Scientist: The target is DNA-3-methyladenine glycosylase II from Actinomycetes: MTATATAAHAYLADSEPVFARLIDTYGPQNPFAWHDGGRTGSSRFAAMVLHIVGQRTSALAGFTLFDRIADATGGIPSAEGVLGLGADRLRGFGLPQTKTQCLLDFAHAQTTGSIDVEAMDKDDDTTVLEALTAIRGIGRWSAQAFLMRQLHRPDVLPPEDMGIRQAVAQEWRRAQPPTAGEVRSAAEAWSPYRSYASALLWRSLKPVGELSDPKARALEHLAQQTGTPEARRARRARP

The starting nanobody is: QVQLQESGGGLVQPGGSLRLSCAASGTTFSLGAMGWYRQAPGKERELVASITRRGNTEYAESVEGRFTISRDNVKNTLYLQMNSLKPEDTAMYYCRDYFHKSWGQGTQVTVSS

Backbone model:
Amino acid sequence: MTATATAAHAYLADSEPVFARLIDTYGPQNPFAWHDGGRTGSSRFAAMVLHIVGQRTSALAGFTLFDRIADATGGIPSAEGVLGLGADRLRGFGLPQTKTQCLLDFAHAQTTGSIDVEAMDKDDDTTVLEALTAIRGIGRWSAQAFLMRQLHRPDVLPPEDMGIRQAVAQEWRRAQPPTAGEVRSAAEAWSPYRSYASALLWRSLKPVGELSDPKARALEHLAQQTGTPEARRARRARP
Amino acid sequence: QVQLQESGGGLVQPGGSLRLSCAASGTTFSLGAMGWYRQAPGKERELVASITRRGNTEYAESVEGRFTISRDNVKNTLYLQMNSLKPEDTAMYYCRDYFHKSWGQGTQVTVSS
């Protein structure tokens, strides 16, 4: 665990008794873990493609769509490769029109340099969030996930996230989930380590011994399926 | 390395009060977050109250409004003021140091007429 992670958990435990208890129960959490199954390598562009195709769907469906794009581009998707596929091929993979246009707009912005997700280390969190969400179809949650998973920013908490709101209700024993505004206000006290607070809250939604990250669960499921000859034959038989 | 010693338990009538103390020794710096837990016979150990280094608190629903956790950072001592005691509060009460992951040996609280 890094010096920053140690400081973050100590700060949260000193400030909030709920976090002290969650750390005692679940151990320290890594908000920066990226459970992509090796799909995106070091490419932040490809990581954002995975975020986009996974919006409002299951992690497993997101992996399936990503894999079709990766196969068609011959490897980890580049902005040029995605543009070269075009709208008809992307829709043919099962992407709805809005995600198709979003991917093409994002890839175009990357190739022209109007955005450069590979070079955002010096940009502050607000600048990154605004640049990404300016692309129609990139949701705020995907941009916040990118800040955490790709840029390793320590101070990200998405107050609209249903998991965060449910965890706050659960752990502070509230009769009803707080509003996003109430979460945003309470979370001010957790700055500058709100990413670690987010990870602890997400972790609290599953019992000890269960994976909490939806992508991690999807990878576990896929690993079990690829081990059987019947499952492999069924996948190859499908167009 | 950190040793915790609870005291202040005993027998009390319903509606009565007790004040538990937990003295910590064997550390060269102030304690972090701490908590009081309890275990009745045949039940799992459960959180009663916890307090951060900065004094922020949480309480189990069953004791909220009746119990008050506090700490003295100079003496490295944790307290639990228990008012309006009920027979359901009968348990062995344990002090927990979250940072050192240490438990005390416990102090018995018995509420009966």

How does it sit?

Colleague: Every structure and outcome we discuss is computed, with nothing measured. Numbering runs sequentially along each chain, without an antibody scheme.

The nanobody covers a mostly helical patch. In its CDR2, T52 hydrogen-bonds to the backbone of target D14 and lies against D14, E16 and P17. Binder R53 and R54 also meet D14, R53 through a salt bridge, and N56 hydrogen-bonds to target S15's backbone. Binder E58 rests against target P17 and V18 and salt-bridges R21, which framework L47 also touches. In CDR3, R96 pairs with target D24, while Y98 covers target A20 and D24.

Scientist: How does the trial of T52S, R54Y and R96G affect binding?

Colleague: Negatively, by a large predicted margin, with no reliable placement. Glycine cannot salt-bridge target D24, while serine and tyrosine alter two contacts with target D14. Any of these could contribute.

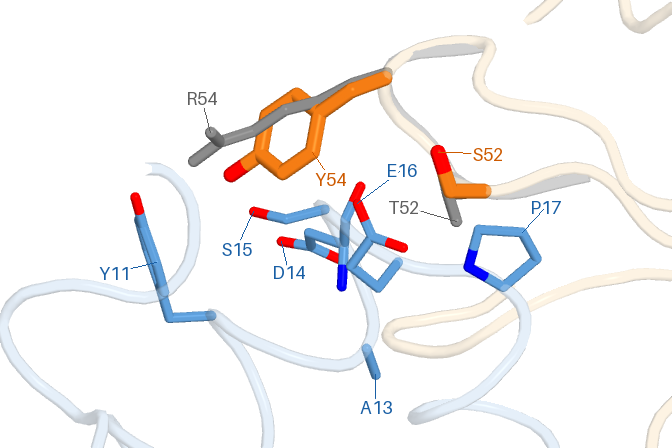
T52S and R54Y are overlaid on the earlier pose near target D14 and P17, with old side chains gray, new ones orange and target residues blue. These views use one predicted model apiece and draw its polar contacts as dashes; only those that persist from model to model count as bonds in the text.

Scientist: Is binding enhanced by N56L, E58S and K101N?

Colleague: No, predicted binding is greatly diminished and the pose uncertain. Leucine's side chain cannot hydrogen-bond to target S15, and serine lacks the charge that paired with target R21. Binder K101 only grazed target D24.

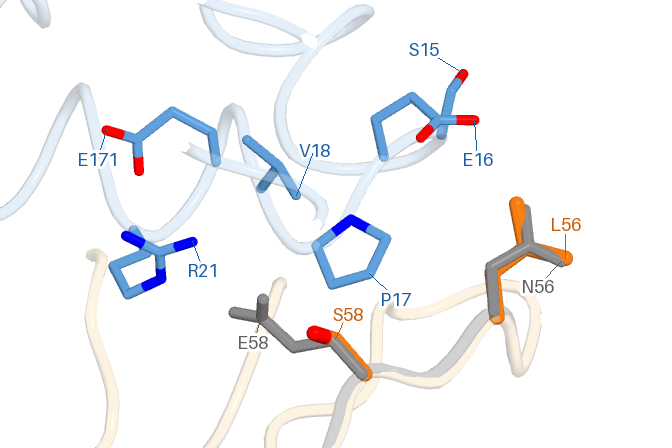
N56L and E58S are overlaid on the earlier pose near target S15, P17 and R21.

Scientist: Do R54V, T57F and Y98V make a weaker binder?

Colleague: Yes, far weaker in the prediction, with no dependable pose. The short valines probably cover less of target D14, A20 and D24, while phenylalanine adds bulk where threonine just brushed target P17.

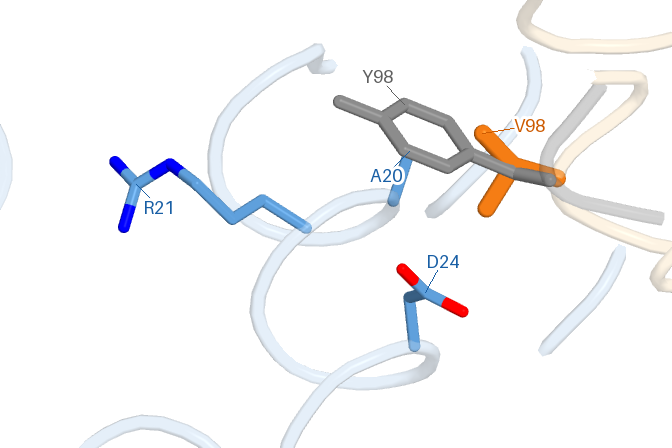
Y98V is shown with target A20, R21 and D24.

Scientist: True or false: against the incumbent, still our starting design, T52N favors binding.

Colleague: False; it is predicted to disfavor binding. Asparagine keeps the hydrogen bond to target D14 and contact with P17, but loses the packing against D14 and E16. Binder N56's bond to target S15 also goes. Threonine's branched shape may fit better.

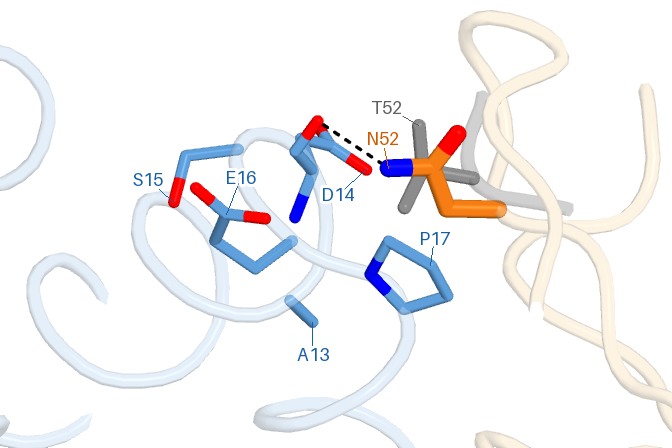
T52N is shown with target D14, S15, E16 and P17.

Scientist: What's the effect of A33S, N56S and E58D?

Colleague: Strongly negative, as modelled, leaving the placement unresolved. Aspartate keeps the charge but may fall short of target R21, as serine may of target S15. Binder A33 only skimmed target A13 and A20.

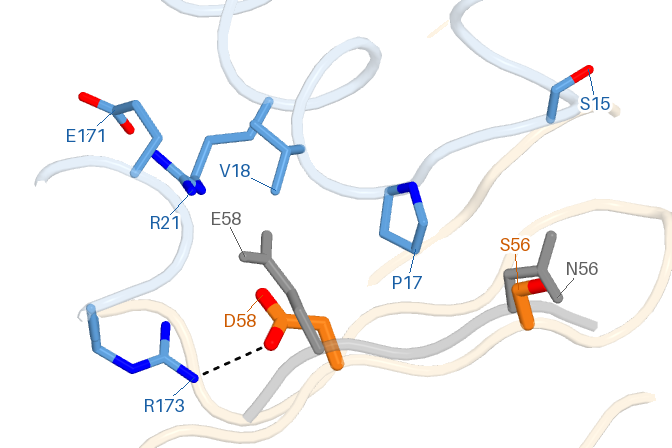
E58D and N56S are shown with target S15, P17 and R21.

Scientist: Do S30G, N56S and K101F enhance binding?

Colleague: No, computed binding drops steeply, and no clear pose emerges. The hydrogen bond to target S15 may suffer, but binder S30 had no stable contact and K101 hardly any, so the contacts explain little.

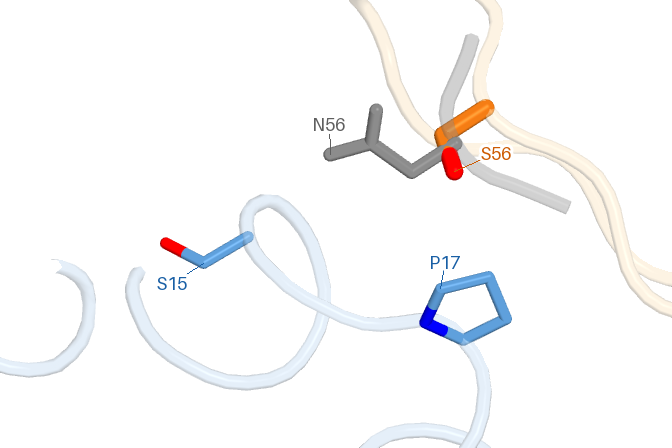
N56S is shown with target S15 and P17.

Scientist: Might Y98L alone weaken the binder?

Colleague: Yes, it is predicted to be weaker, with an uncertain pose. Leucine is hydrophobic but lacks tyrosine's flat ring and hydroxyl, suggesting that hydrophobicity alone is insufficient against target A20 and D24.

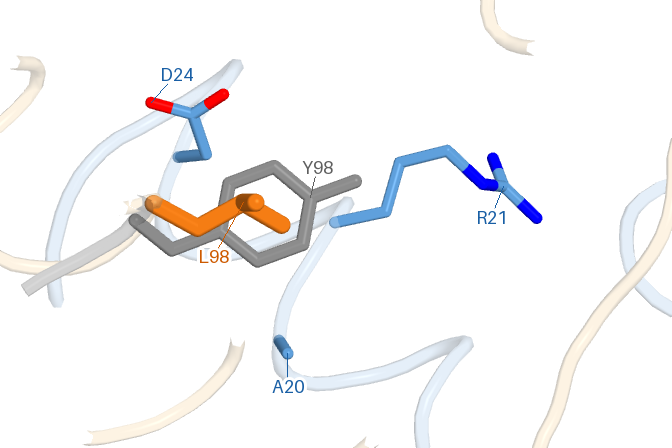
Y98L is shown with target A20, R21 and D24.

Scientist: True or false: R53Y, E58L and Y59I favor binding.

Colleague: False; they heavily disfavor it in the prediction, and no placement is convincing. The charges that paired with target D14 and R21 both disappear, a plausible cause. Binder Y59 scarcely reached target R173.

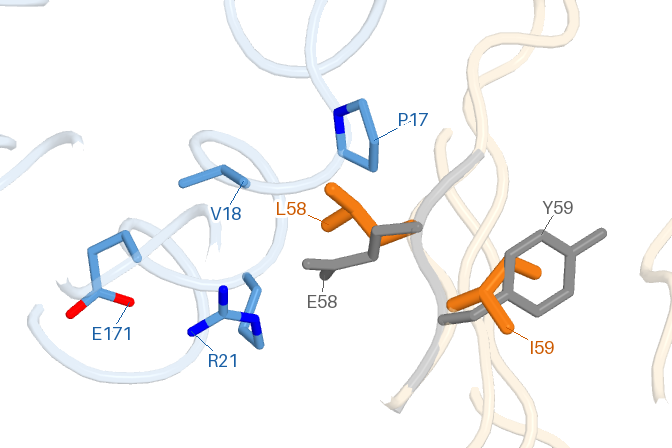
E58L and Y59I are overlaid on the earlier pose near target P17, V18 and R21.

Scientist: What effect do R54Q, Y59D and Y98K have?

Colleague: A very negative predicted one, without a trustworthy pose. Lysine could in principle pair with target D24, but it offers no ring to cover target A20. The other two substitutions may share the blame.

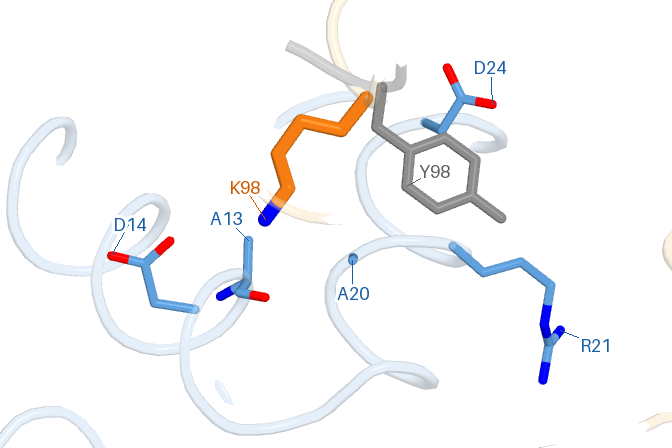
Y98K is overlaid on the earlier pose near target A20, R21 and D24.

Scientist: Is binding enhanced by A33G, R54Y and N56D?

Colleague: No, it is expected to be much diminished, and the placement is unclear. Removing arginine and adding aspartate makes CDR2 more negative near the target's acidic D14 and E16, which may be unfavorable. Glycine could also loosen CDR1.

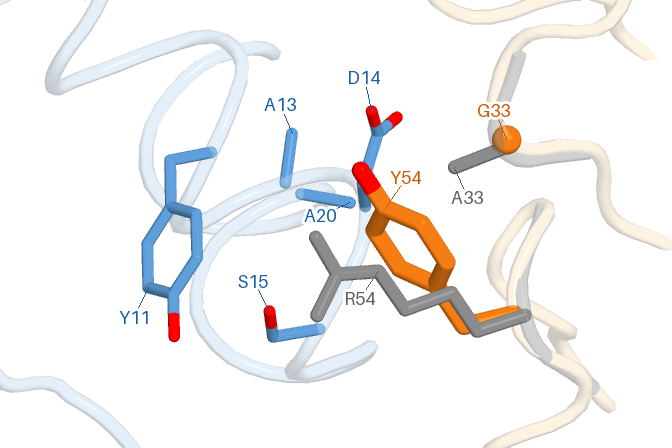
R54Y and A33G are overlaid on the earlier pose near target A13, D14 and A20.

Scientist: Could you tell me whether Y98D makes a weaker binder?

Colleague: Yes, a far weaker one by prediction, lacking a settled pose. Aspartate removes the ring that covered target A20 and D24, and its charge probably repels D24.

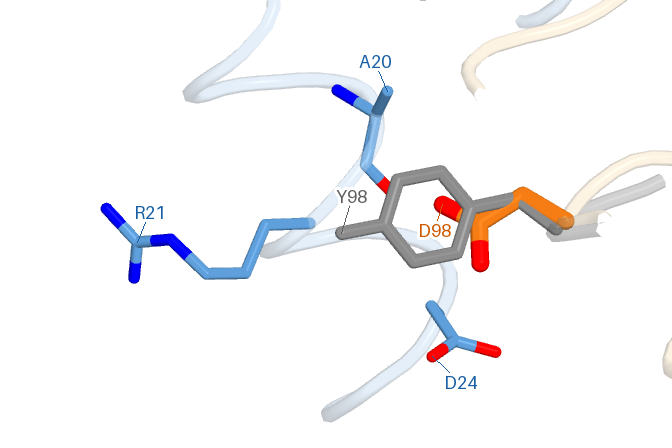
Y98D is overlaid on the earlier pose near target A20, R21 and D24.

Scientist: True or false: Y59S favors binding over the starting design.

Colleague: True, as predicted, and this variant becomes the incumbent. Tyrosine made only glancing contact with target R173, whereas S59 hydrogen-bonds to it through the binder's backbone. The smaller side chain may let that backbone approach more closely.

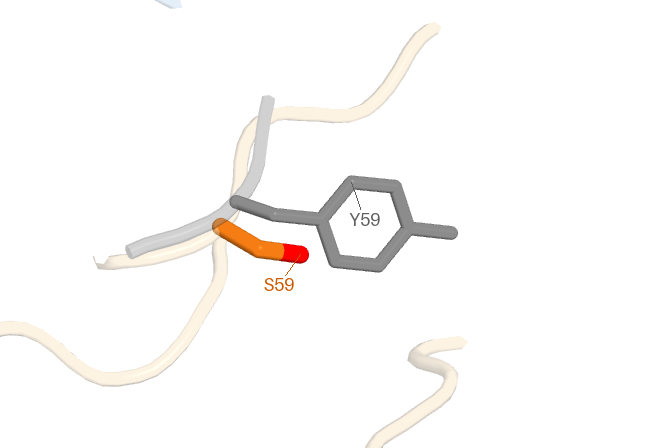
Y59S is shown with no target residue near enough to draw.

Scientist: What's the effect of adding F29E, T52I and R54K?

Colleague: Positive for predicted binding, so all three join Y59S in the incumbent. Isoleucine gives up the hydrogen bond to target D14 and nestles against S15, E16 and P17. Lysine touches target S15 where arginine touched D14, and binder N56 loses its bond to S15. Binder position 29 has no lasting contact either way. Branched, hydrophobic packing may outweigh the lost bonds, but no substitution is isolated here.

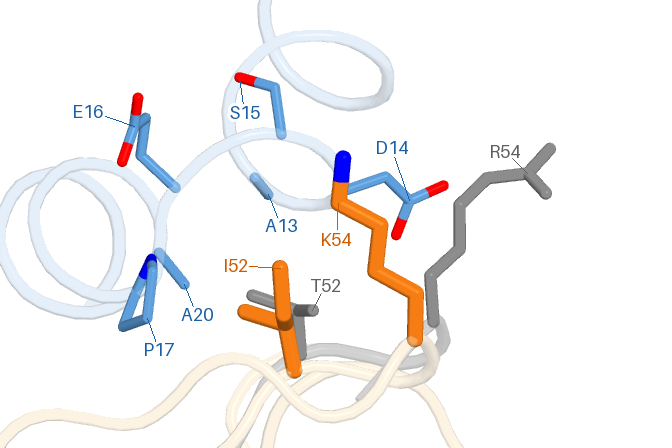
T52I and R54K are shown with target D14, S15, E16 and P17.

Scientist: Do M34L, N56S and F99Q enhance binding?

Colleague: Yes, modelled binding is enhanced, and all three carry forward. Serine lies against target P17 just as asparagine did, and binder positions 34 and 99 have no stable contact before or after, so the contacts don't explain the gain. N56S also appeared in two losing trials, but with different partners, and when N56 still had a hydrogen bond to lose.

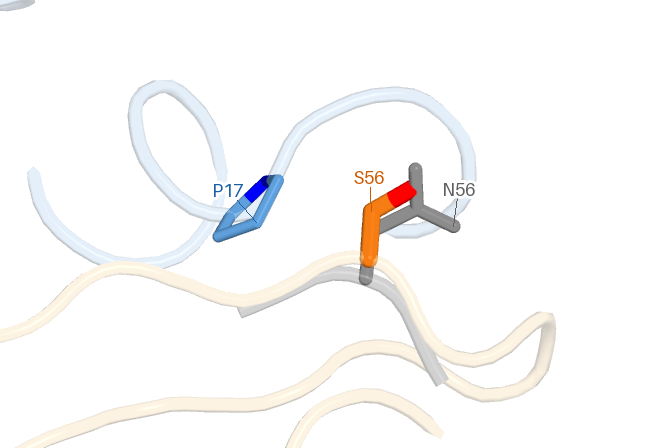
N56S is shown with target P17.

Scientist: Does E58S alone weaken this incumbent?

Colleague: Yes, predicted binding is far weaker, and the pose becomes unreliable. Serine has neither the charge to pair with target R21 nor glutamate's reach along P17 and V18. The earlier losses involving aspartate and leucine fit a need for both, though those trials included other substitutions.

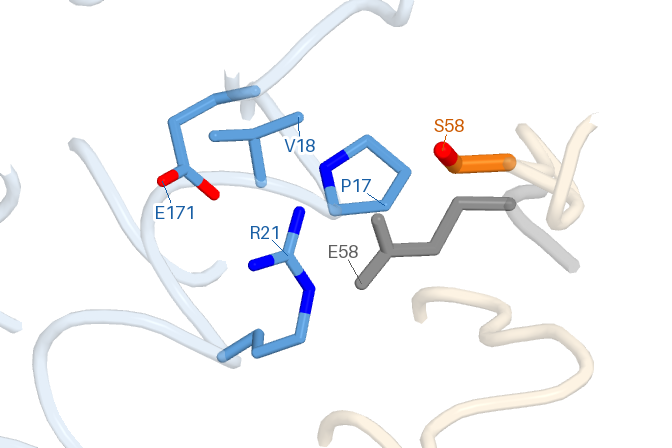
E58S is shown with target P17, V18 and R21.

Scientist: True or false: I52T, R96W and Y98A favor binding.

Colleague: False; they are computed to disfavor it greatly, with no secure placement. Tryptophan cannot salt-bridge target D24, alanine removes the ring over target A20 and D24, and threonine offers target P17 less hydrophobic surface. Their shares can't be separated.

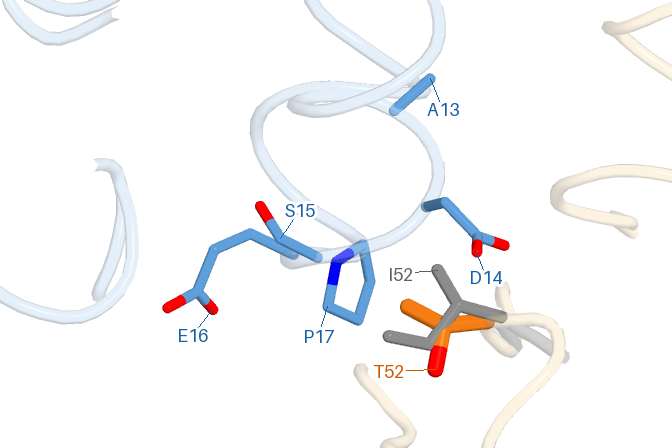
I52T is overlaid on the earlier pose near target S15, E16 and P17.

Scientist: Which design is best overall?

Colleague: The one carrying F29E, M34L, T52I, R54K, N56S, Y59S and F99Q. Its interface is confidently modelled, and its predicted binding is far better than the starting design's: QVQLQESGGGLVQPGGSLRLSCAASGTTESLGALGWYRQAPGKERELVASIIRKGSTESAESVEGRFTISRDNVKNTLYLQMNSLKPEDTAMYYCRDYQHKSWGQGTQVTVSS

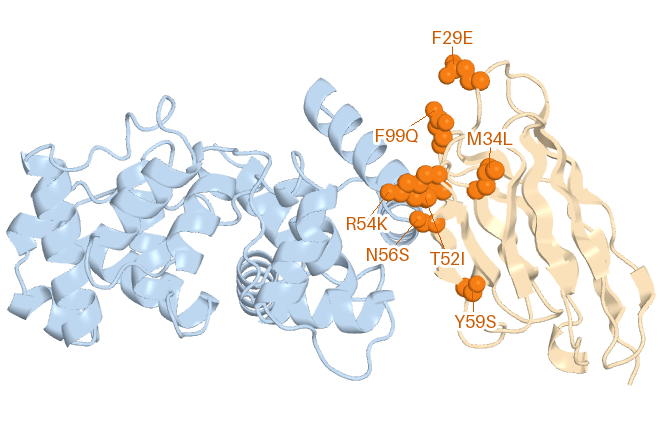
The final complex is shown with the target pale blue, the binder pale orange and side chains that differ from the start as orange spheres.

Scientist: So what does this target want from a binder?

Colleague: The predictions favor complementary charges around close packing. Binder R53 pairs with target D14, E58 with target R21, and R96 with target D24. Single substitutions most clearly support a long, acidic side chain at binder position 58 and an aromatic tyrosine at 98; those two arginines were only replaced in combination.

At binder position 52, a branched side chain appears to suit target E16 and P17, with binder S56 also against P17 and L47 against target R21. Serine is favored at binder position 59, whose backbone bonds to target R173. In the final design, framework E61 also touches that arginine, and E64 salt-bridges it.

The predictions argue against asparagine at 52, leucine or aspartate at 98, trimming E58 to serine, and combinations that strip away the binder's salt bridges.